The target is GldH, a gliding motility lipoprotein from Mediterranea. The binding site combines its tryptophan-rich N-terminal segment with a patch of loops and neighboring strands.

Target sequence: MKWKRWETTGLVLAAAWLWAACSSTEPVYYEYRAVDGLAWRQTDTLSFAVSLPDTGQADLGLWVEVRHRGDYPYRNLSVCMARTLTTPTDTVCQVDTLRLTLADAQGRWLGEGLANVFQRSFPAGRLHTTTPANLRFDLTPALPDSLLPGINDIGIRLE

The starting design is an 87-residue, three-helix minibinder: GRITEEERRAIRERRRRTIIRIRARMRELKERALRAAGGDPARRAEIRAQYDFILDFLDFLLENDGDFEEAEPYMELIKAIRRASRQ

Computed backbone of the complex, before any changes:
């Protein structure tokens, strides 16, 4: 079900009025992948590719972003993340399993949200490399379920 | 761990109570802003447009259990509303 858009002055004015609270540092990379059908299949890999320009070196914080619905069935989401770093001289692959806590022990969602959609950011370590470099992140669910309902988007942020 | 059906009902009830509380807070902030604007009709109209847009959105969430097919366009608005309500 969709809320009917008020695409003109009202939406712009409301956004401007609320804007003051939203100030952020510009990330090097910040992308989401929408999960088809709002259900993340165990076999679906969500992939992110980043090119780091030649500035000598980069030292970046890595964050995983999760947007989920209230019908997500678990307190946690486990994600297998393969990161591939390619420089002119080397290619390095590292695979990690991340346990992303979405609800507390009482079933309260920990992410920001008001509707049936919640968002939470998770630190996933740091990246240190010479530049230029190419980064690839490949994320899959690390849970036994063939299908995880209630996952809207998965994101990667580098800053 | 799985979230039980009892926990799901509690989650839905807490969400509904939160929306009602935020709606009441937005009405309070609207009234305060209108008092500060005095009799200036242009300023009052602007305040009404801004707050009534937000209140209409919150009414939609209450009527439709906050169910979104495409959440991304509204996530920043939702986050901004929650931040403003804590003022």
């Amino acid at each position: 079900m969709k809320w009917k858009r008020w695409e003109t002055t009202g939406l712009v004015l409301a956004a401007a009025w609320l804007w003051a609270a939203c100030s952020s540092t510009e990330p090097v990379y910040y992308e989401y992948r929408a999960v088809d059908g709002l259900a993340w299949r165990q076999t679906d890999t969500l992939s992110f590719a980043v090119s780091l320009p030649d500035t000598g070196q980069a030292d970046l914080g890595l964050w995983v972003e999760v947007r989920h619905r209230g019908d997500y069935p678990y307190r946690n989401l486990s994600v297998c993340m393969a990161r591939t770093l390619t420089t002119p001289t080397d290619t390095v692959c590292q695979v990690d399993t991340l346990r992303l806590t979405l609800a507390d022990a009482q079933g309260r969602w920990l992410g920001e949200g008001l509707a049936n959609v919640f968002q939470r950011s998770f630190p996933a370590g740091r990246l240190h490399t010479t530049t230029p470099a190419n980064l690839r992140f490949d994320l899959t669910p690390a849970l036994p379920d063939s299908l995880l309902p209630g996952i809207n988007d998965i994101g990667i942020r580098l800053e | 761990g799985r979230i039980t059906e009892e926990e799901r009902r509690a989650i839905r009830e807490r969400r509904r109570r939160t929306i009602i509380r935020i709606r009441a807070r937005m009405r309070e902030l609207k009234e305060r802003a209108l008092r500060a604007a005095g009799g200036d009709p242009a300023r009052r109209a602007e305040i009404r447009a801004q707050y009534d847009f937000i209140l209409d959105f919150l009414d939609f969430l209450l009527e439709n259990d906050g169910d979104f097919e495409e959440a991304e366009p509204y996530m920043e608005l939702i986050k901004a509303i929650r931040r403003a309500s804590r003022q």

All structures and binding outcomes here are predicted, not measured. Each trial makes replacements in the binder and is compared with the parent, meaning the best design so far.

The first trial pairs p.Gly1Lys with p.Arg82Ser, and the binder is predicted to bind less strongly. In the parent, Gly1 makes a backbone hydrogen bond with target Arg75, while Arg82 in helix 3 bonds to the backbone of target Gly113 and rests against Leu114. Serine may be too short to reach that loop, but the variant has no reliable pose to check.

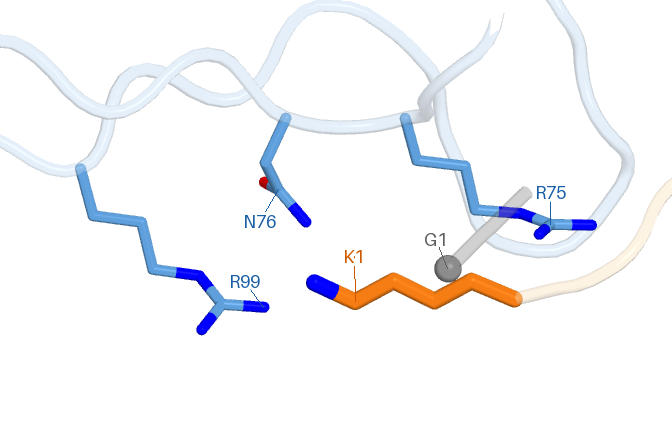
The p.Gly1Lys variant laid onto the parent's pose, with the old residue gray, the new one orange, and target Arg75, Asn76 and Arg99 blue. In every panel, a dashed line is a polar contact in that particular model; a bond that most other predictions lack is treated as absent in the text.

Carrying p.Arg15Glu and p.Ile22Trp, the binder is expected to bind less readily. Both positions lie in helix 1, where Arg15 lines target Leu114, Ala115 and Asn116, hydrogen-bonding to the last, and Ile22 touches Leu114. The variant cannot be placed with confidence, so either the charge reversal or the added bulk could be responsible.

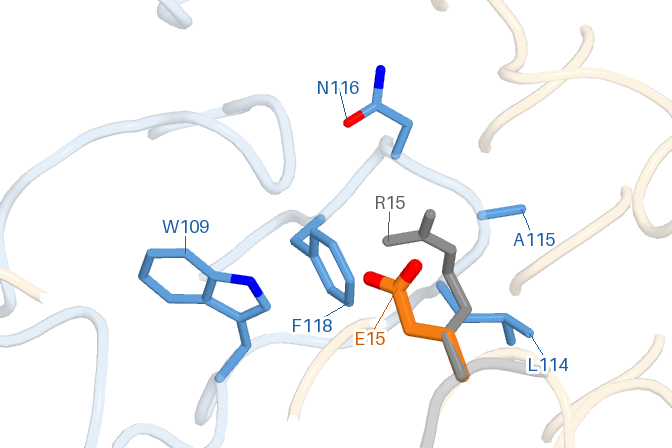
Binder p.Arg15Glu beside target Trp109, Leu114, Ala115, Asn116 and Phe118.

For p.Arg15Trp with p.Glu72Gly, the prediction is weaker binding than the parent's. Arg15 gives way to a rigid ring, and helix 3 loses Glu72, which lies against target Arg67 and near the like-charged Asp153. Glycine could ease that repulsion, but it also tends to loosen helices. No dependable pose emerges to separate these effects.

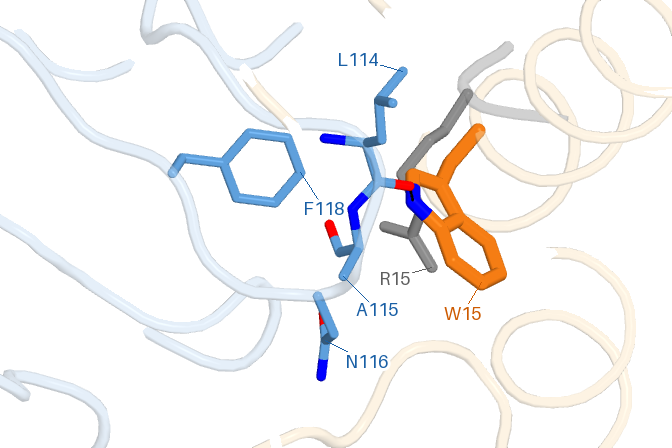
Binder p.Arg15Trp with target Leu114, Ala115, Asn116 and Phe118.

With p.Ile19Val and p.Phe68Ile, the modelled association seems to improve. Val19 keeps helix 1's contact with target Leu114. In the loop before helix 3, Phe68 touches only target Ala115, whereas Ile68 also reaches Val117 and makes a backbone hydrogen bond with Arg69. Binder Ala71 picks up target Asn152 too. A smaller, branched side chain may seat this loop better, though neither replacement is tested alone. Both carry forward.

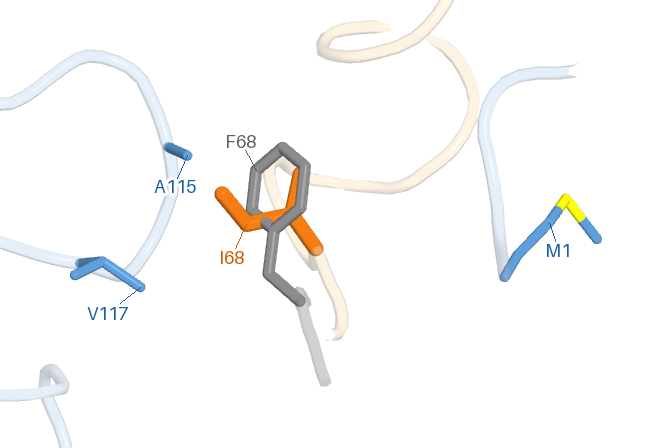
Binder p.Phe68Ile among target Met1, Ala115 and Val117.

If this new parent takes p.Asn64Leu and p.Leu77Phe, it is predicted to bind far less strongly. Asn64 in helix 2 contacts target Met1, and Leu77 in helix 3 contacts target Leu11. Nonpolar replacements look compatible with such partners, yet the variant has no trustworthy pose, and the old contacts do not explain so large a drop.

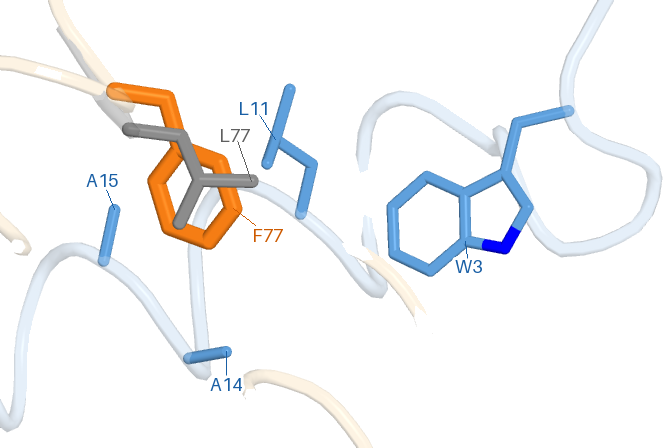
The p.Leu77Phe variant laid onto the parent's pose, near target Trp3, Leu11, Ala14 and Ala15.

Given p.Arg2Val and p.Arg15Trp, the binder is expected to engage the target less readily. Val2 preserves the N-terminal loop's contacts with target Tyr74 and Arg75. Trp15 hydrogen-bonds to the backbone of target Leu114 but gives up arginine's packing from Leu114 to Asn116, and binder Ile68 loses its bond to target Arg69. That makes position 15 the likelier cause.

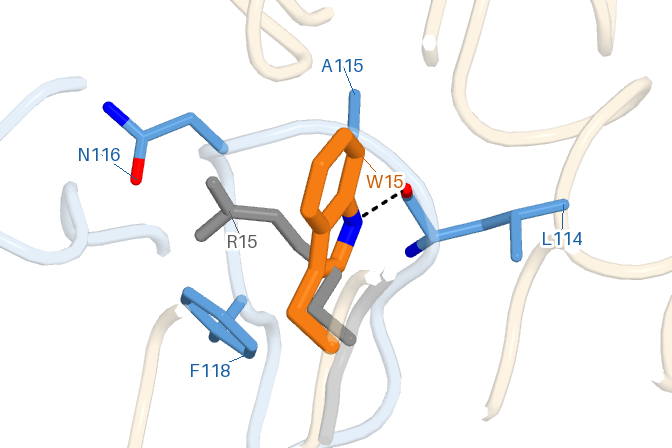
Binder p.Arg15Trp facing target Leu114, Ala115, Asn116 and Phe118.

The computed call for p.Phe57Met alone is weakened binding. Both side chains reach from helix 2 to target Trp3, but a flat aromatic ring probably suits the indole better than flexible methionine does. Farther away, binder Arg82 loses its hydrogen bond to target Gly113.

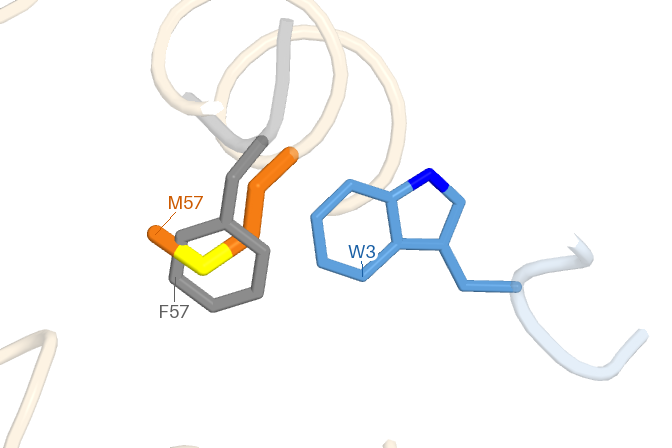
Binder p.Phe57Met next to target Trp3.

With p.Asp56Tyr and p.Ile81Ala, the predicted association deteriorates sharply. In this parent, Asp56 in helix 2 hydrogen-bonds to target Trp3 and forms a salt bridge with Arg5, while Ile81 in helix 3 only grazes target Leu18 and Leu114. Tyrosine removes the charge and alanine trims the nonpolar surface. Either might matter, and the variant's placement is too uncertain to tell.

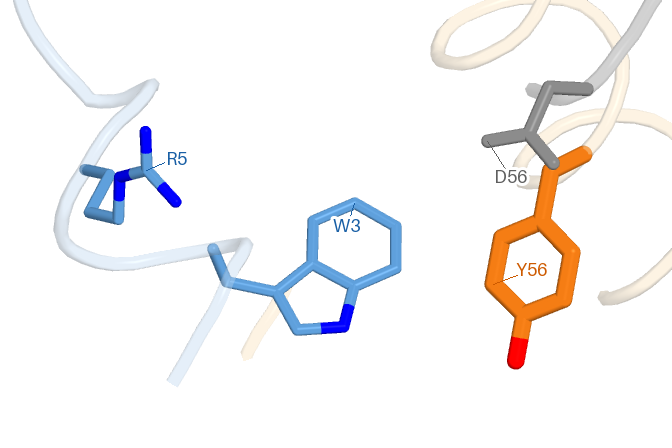
Binder p.Asp56Tyr alongside target Trp3 and Arg5.

Introduce p.Ile54Val and p.Arg82Leu, and the binder is predicted to bind more strongly. Position 54 in helix 2 shifts its contact from target Leu18 to Trp17. Position 82 trades a hydrogen bond to target Gly113 for packing against Leu114, a plausible match between two leucines. Binder Leu77 and Lys79 also gain contacts with target Trp6 and Gln119, respectively. The gain belongs to the pair, and both replacements join the parent.

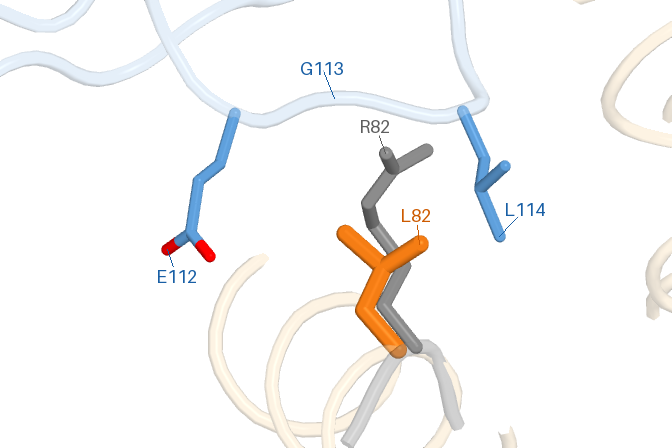
Binder p.Arg82Leu by target Glu112, Gly113 and Leu114.

Bearing p.Ile11Asn, the binder is now expected to bind more readily. Ile11 in helix 1 simply rests against target Gly107 and Trp109. Asparagine keeps the Trp109 contact and hydrogen-bonds to the backbone of both residues, while binder Arg15 gains target Phe118. The amide probably helps by satisfying backbone groups that isoleucine can only cover. This variant becomes the parent.

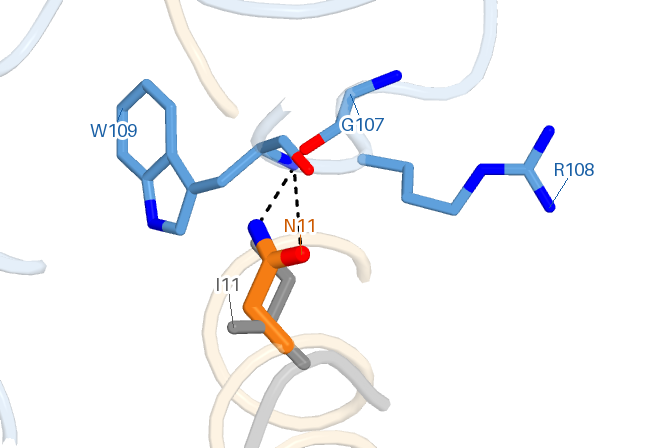
Binder p.Ile11Asn against target Gly107, Arg108 and Trp109.

For p.Arg8Tyr with p.Arg15Glu, predicted binding falls below the parent's. Arg8 in helix 1 donates hydrogen bonds to the backbone of target Gly70 and Tyr72, whereas tyrosine merely leans on Gly70 and Asp71. Glu15 loses the bond to target Leu114 and only brushes Asn116 and Phe118. Both sites seem to suit a long hydrogen-bond donor, although the two losses cannot be weighed separately.

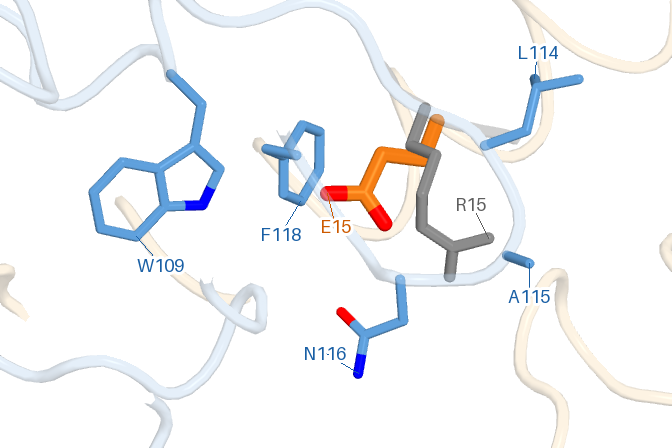
Binder p.Arg15Glu near target Trp109, Leu114, Ala115, Asn116 and Phe118.

With p.Ile68Gln and p.Pro73Val, the modelled association seems to deteriorate greatly. Gln68 only skims target Trp3 and Ala115, without isoleucine's Val117 packing or its backbone bond to Arg69. In helix 3, Val73 reaches target Leu11, where proline has no steady partner. A polar group on a nonpolar patch is one plausible cause, but removing proline may also reshape the helix.

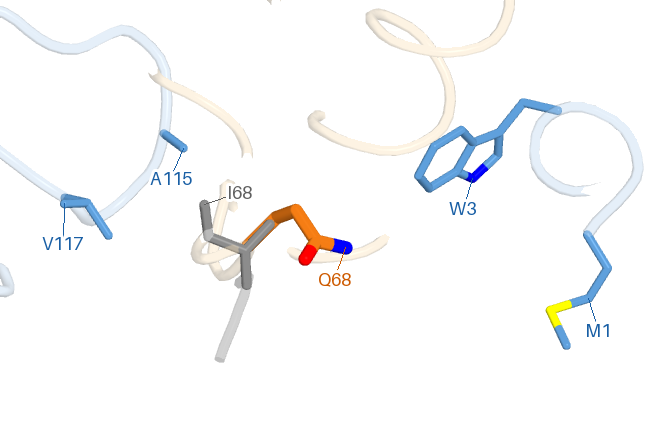
Binder p.Ile68Gln with target Met1, Trp3, Ala115 and Val117.

If the parent receives p.Asp56Leu and p.Ile81Leu, it is predicted to bind much less strongly. Asp56 by now makes only glancing contact with target Trp3, while Ile81 sits against target Leu114. Neither new leucine finds a steady partner. The whole binder shifts, separating its Phe53 from target Trp3 and its Ile68 from target Arg69 and Ala115. The local contacts do not reveal which replacement drives the move.

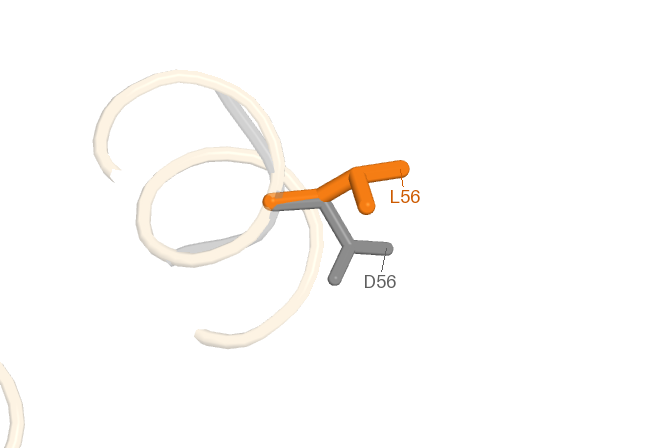
Binder p.Asp56Leu, with the parent laid onto the new pose and no target residue close enough to draw.

Carrying p.Glu7Gln and p.Arg15Trp, the binder is expected to bind far less readily. Neutral Gln7 in helix 1 bonds to the backbone of target Gln106 but forfeits the salt bridge with Arg75, and binder Arg2 loses its hydrogen bonds to target Tyr74 and Arg75. Trp15 holds target Leu114 but lets go of Ala115, Asn116 and Phe118. The two sets of losses may compound.

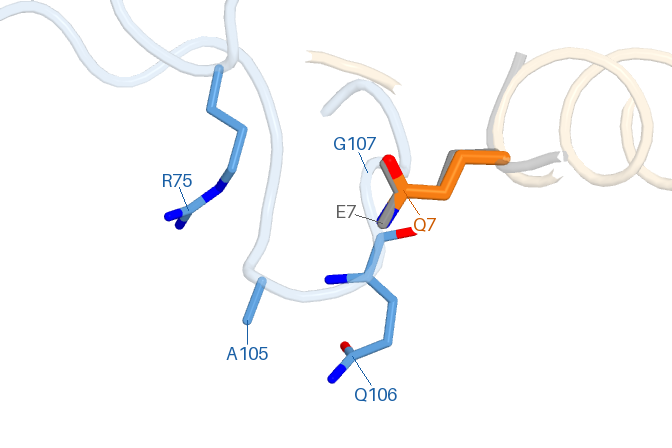
Binder p.Glu7Gln beside target Arg75, Ala105, Gln106 and Gly107.

The computed call for p.Asn11Tyr with p.Pro73Phe is weaker binding than the parent's. Tyr11 lies against target Trp109 and Phe118 but lacks asparagine's bonds to the backbone. Phe73 reaches target Leu11, while neighboring binder Glu72 loses a salt bridge with target Arg67. The added aromatic packing apparently does not repay the lost polar contacts.

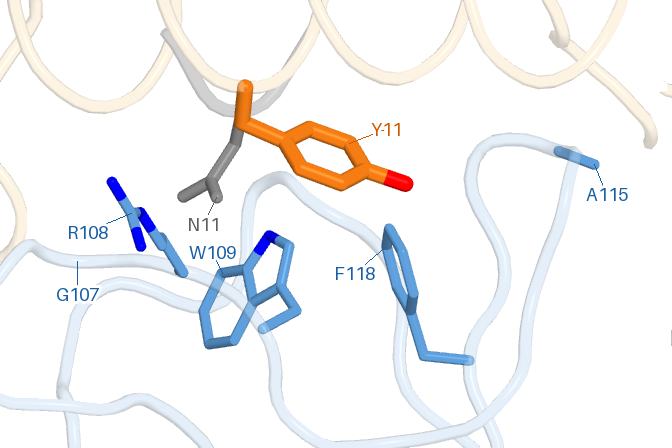
Binder p.Asn11Tyr among target Gly107, Arg108, Trp109, Ala115 and Phe118.

The best design of the series combines p.Ile11Asn, p.Ile19Val, p.Ile54Val, p.Phe68Ile and p.Arg82Leu. It is predicted to bind far better than the start, with a confidently modelled interface.

Final sequence: GRITEEERRANRERRRRTVIRIRARMRELKERALRAAGGDPARRAEIRAQYDFVLDFLDFLLENDGDIEEAEPYMELIKAILRASRQ

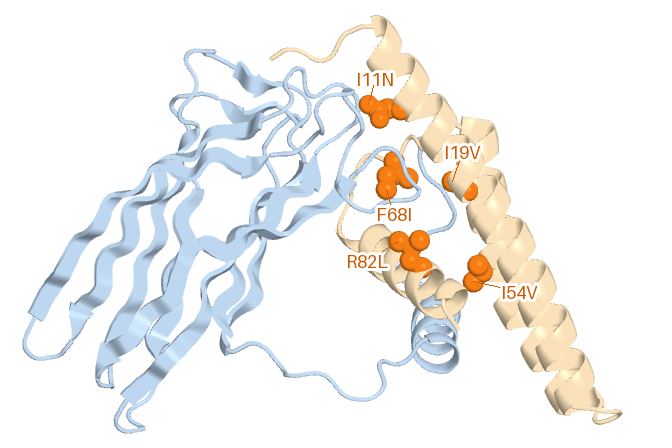
The final complex, with the target pale blue, the binder pale orange, and side chains that differ from the start as orange spheres.

Against this target, the predictions favor a polar face on helix 1 that hydrogen-bonds to loop backbone. Binder Asn11, facing target Gly107 and Trp109, has the most direct support. Arg8 and Arg15 supply long donors to the neighboring stretches of loop, and Glu7 pairs with target Arg75.

Elsewhere they mostly favor nonpolar side chains of the appropriate shape. Aromatic Phe57, flanked by Phe53 and Phe60, meets target Trp3. Branched Ile68 fits target Ala115 and Val117, and aliphatic Val19, Ile81 and Leu82 gather around target Leu114.

The predictions argue against methionine at binder position 57. On the less direct evidence of paired replacements, they also discourage glutamate or tryptophan at 15, tyrosine at 8 or 11, glutamine at 7 or 68, and swapping Pro73 for a larger nonpolar residue. Asp56 with Ile81, and Asn64 with Leu77, are best kept, since the changes tried at those pairs bring large predicted losses.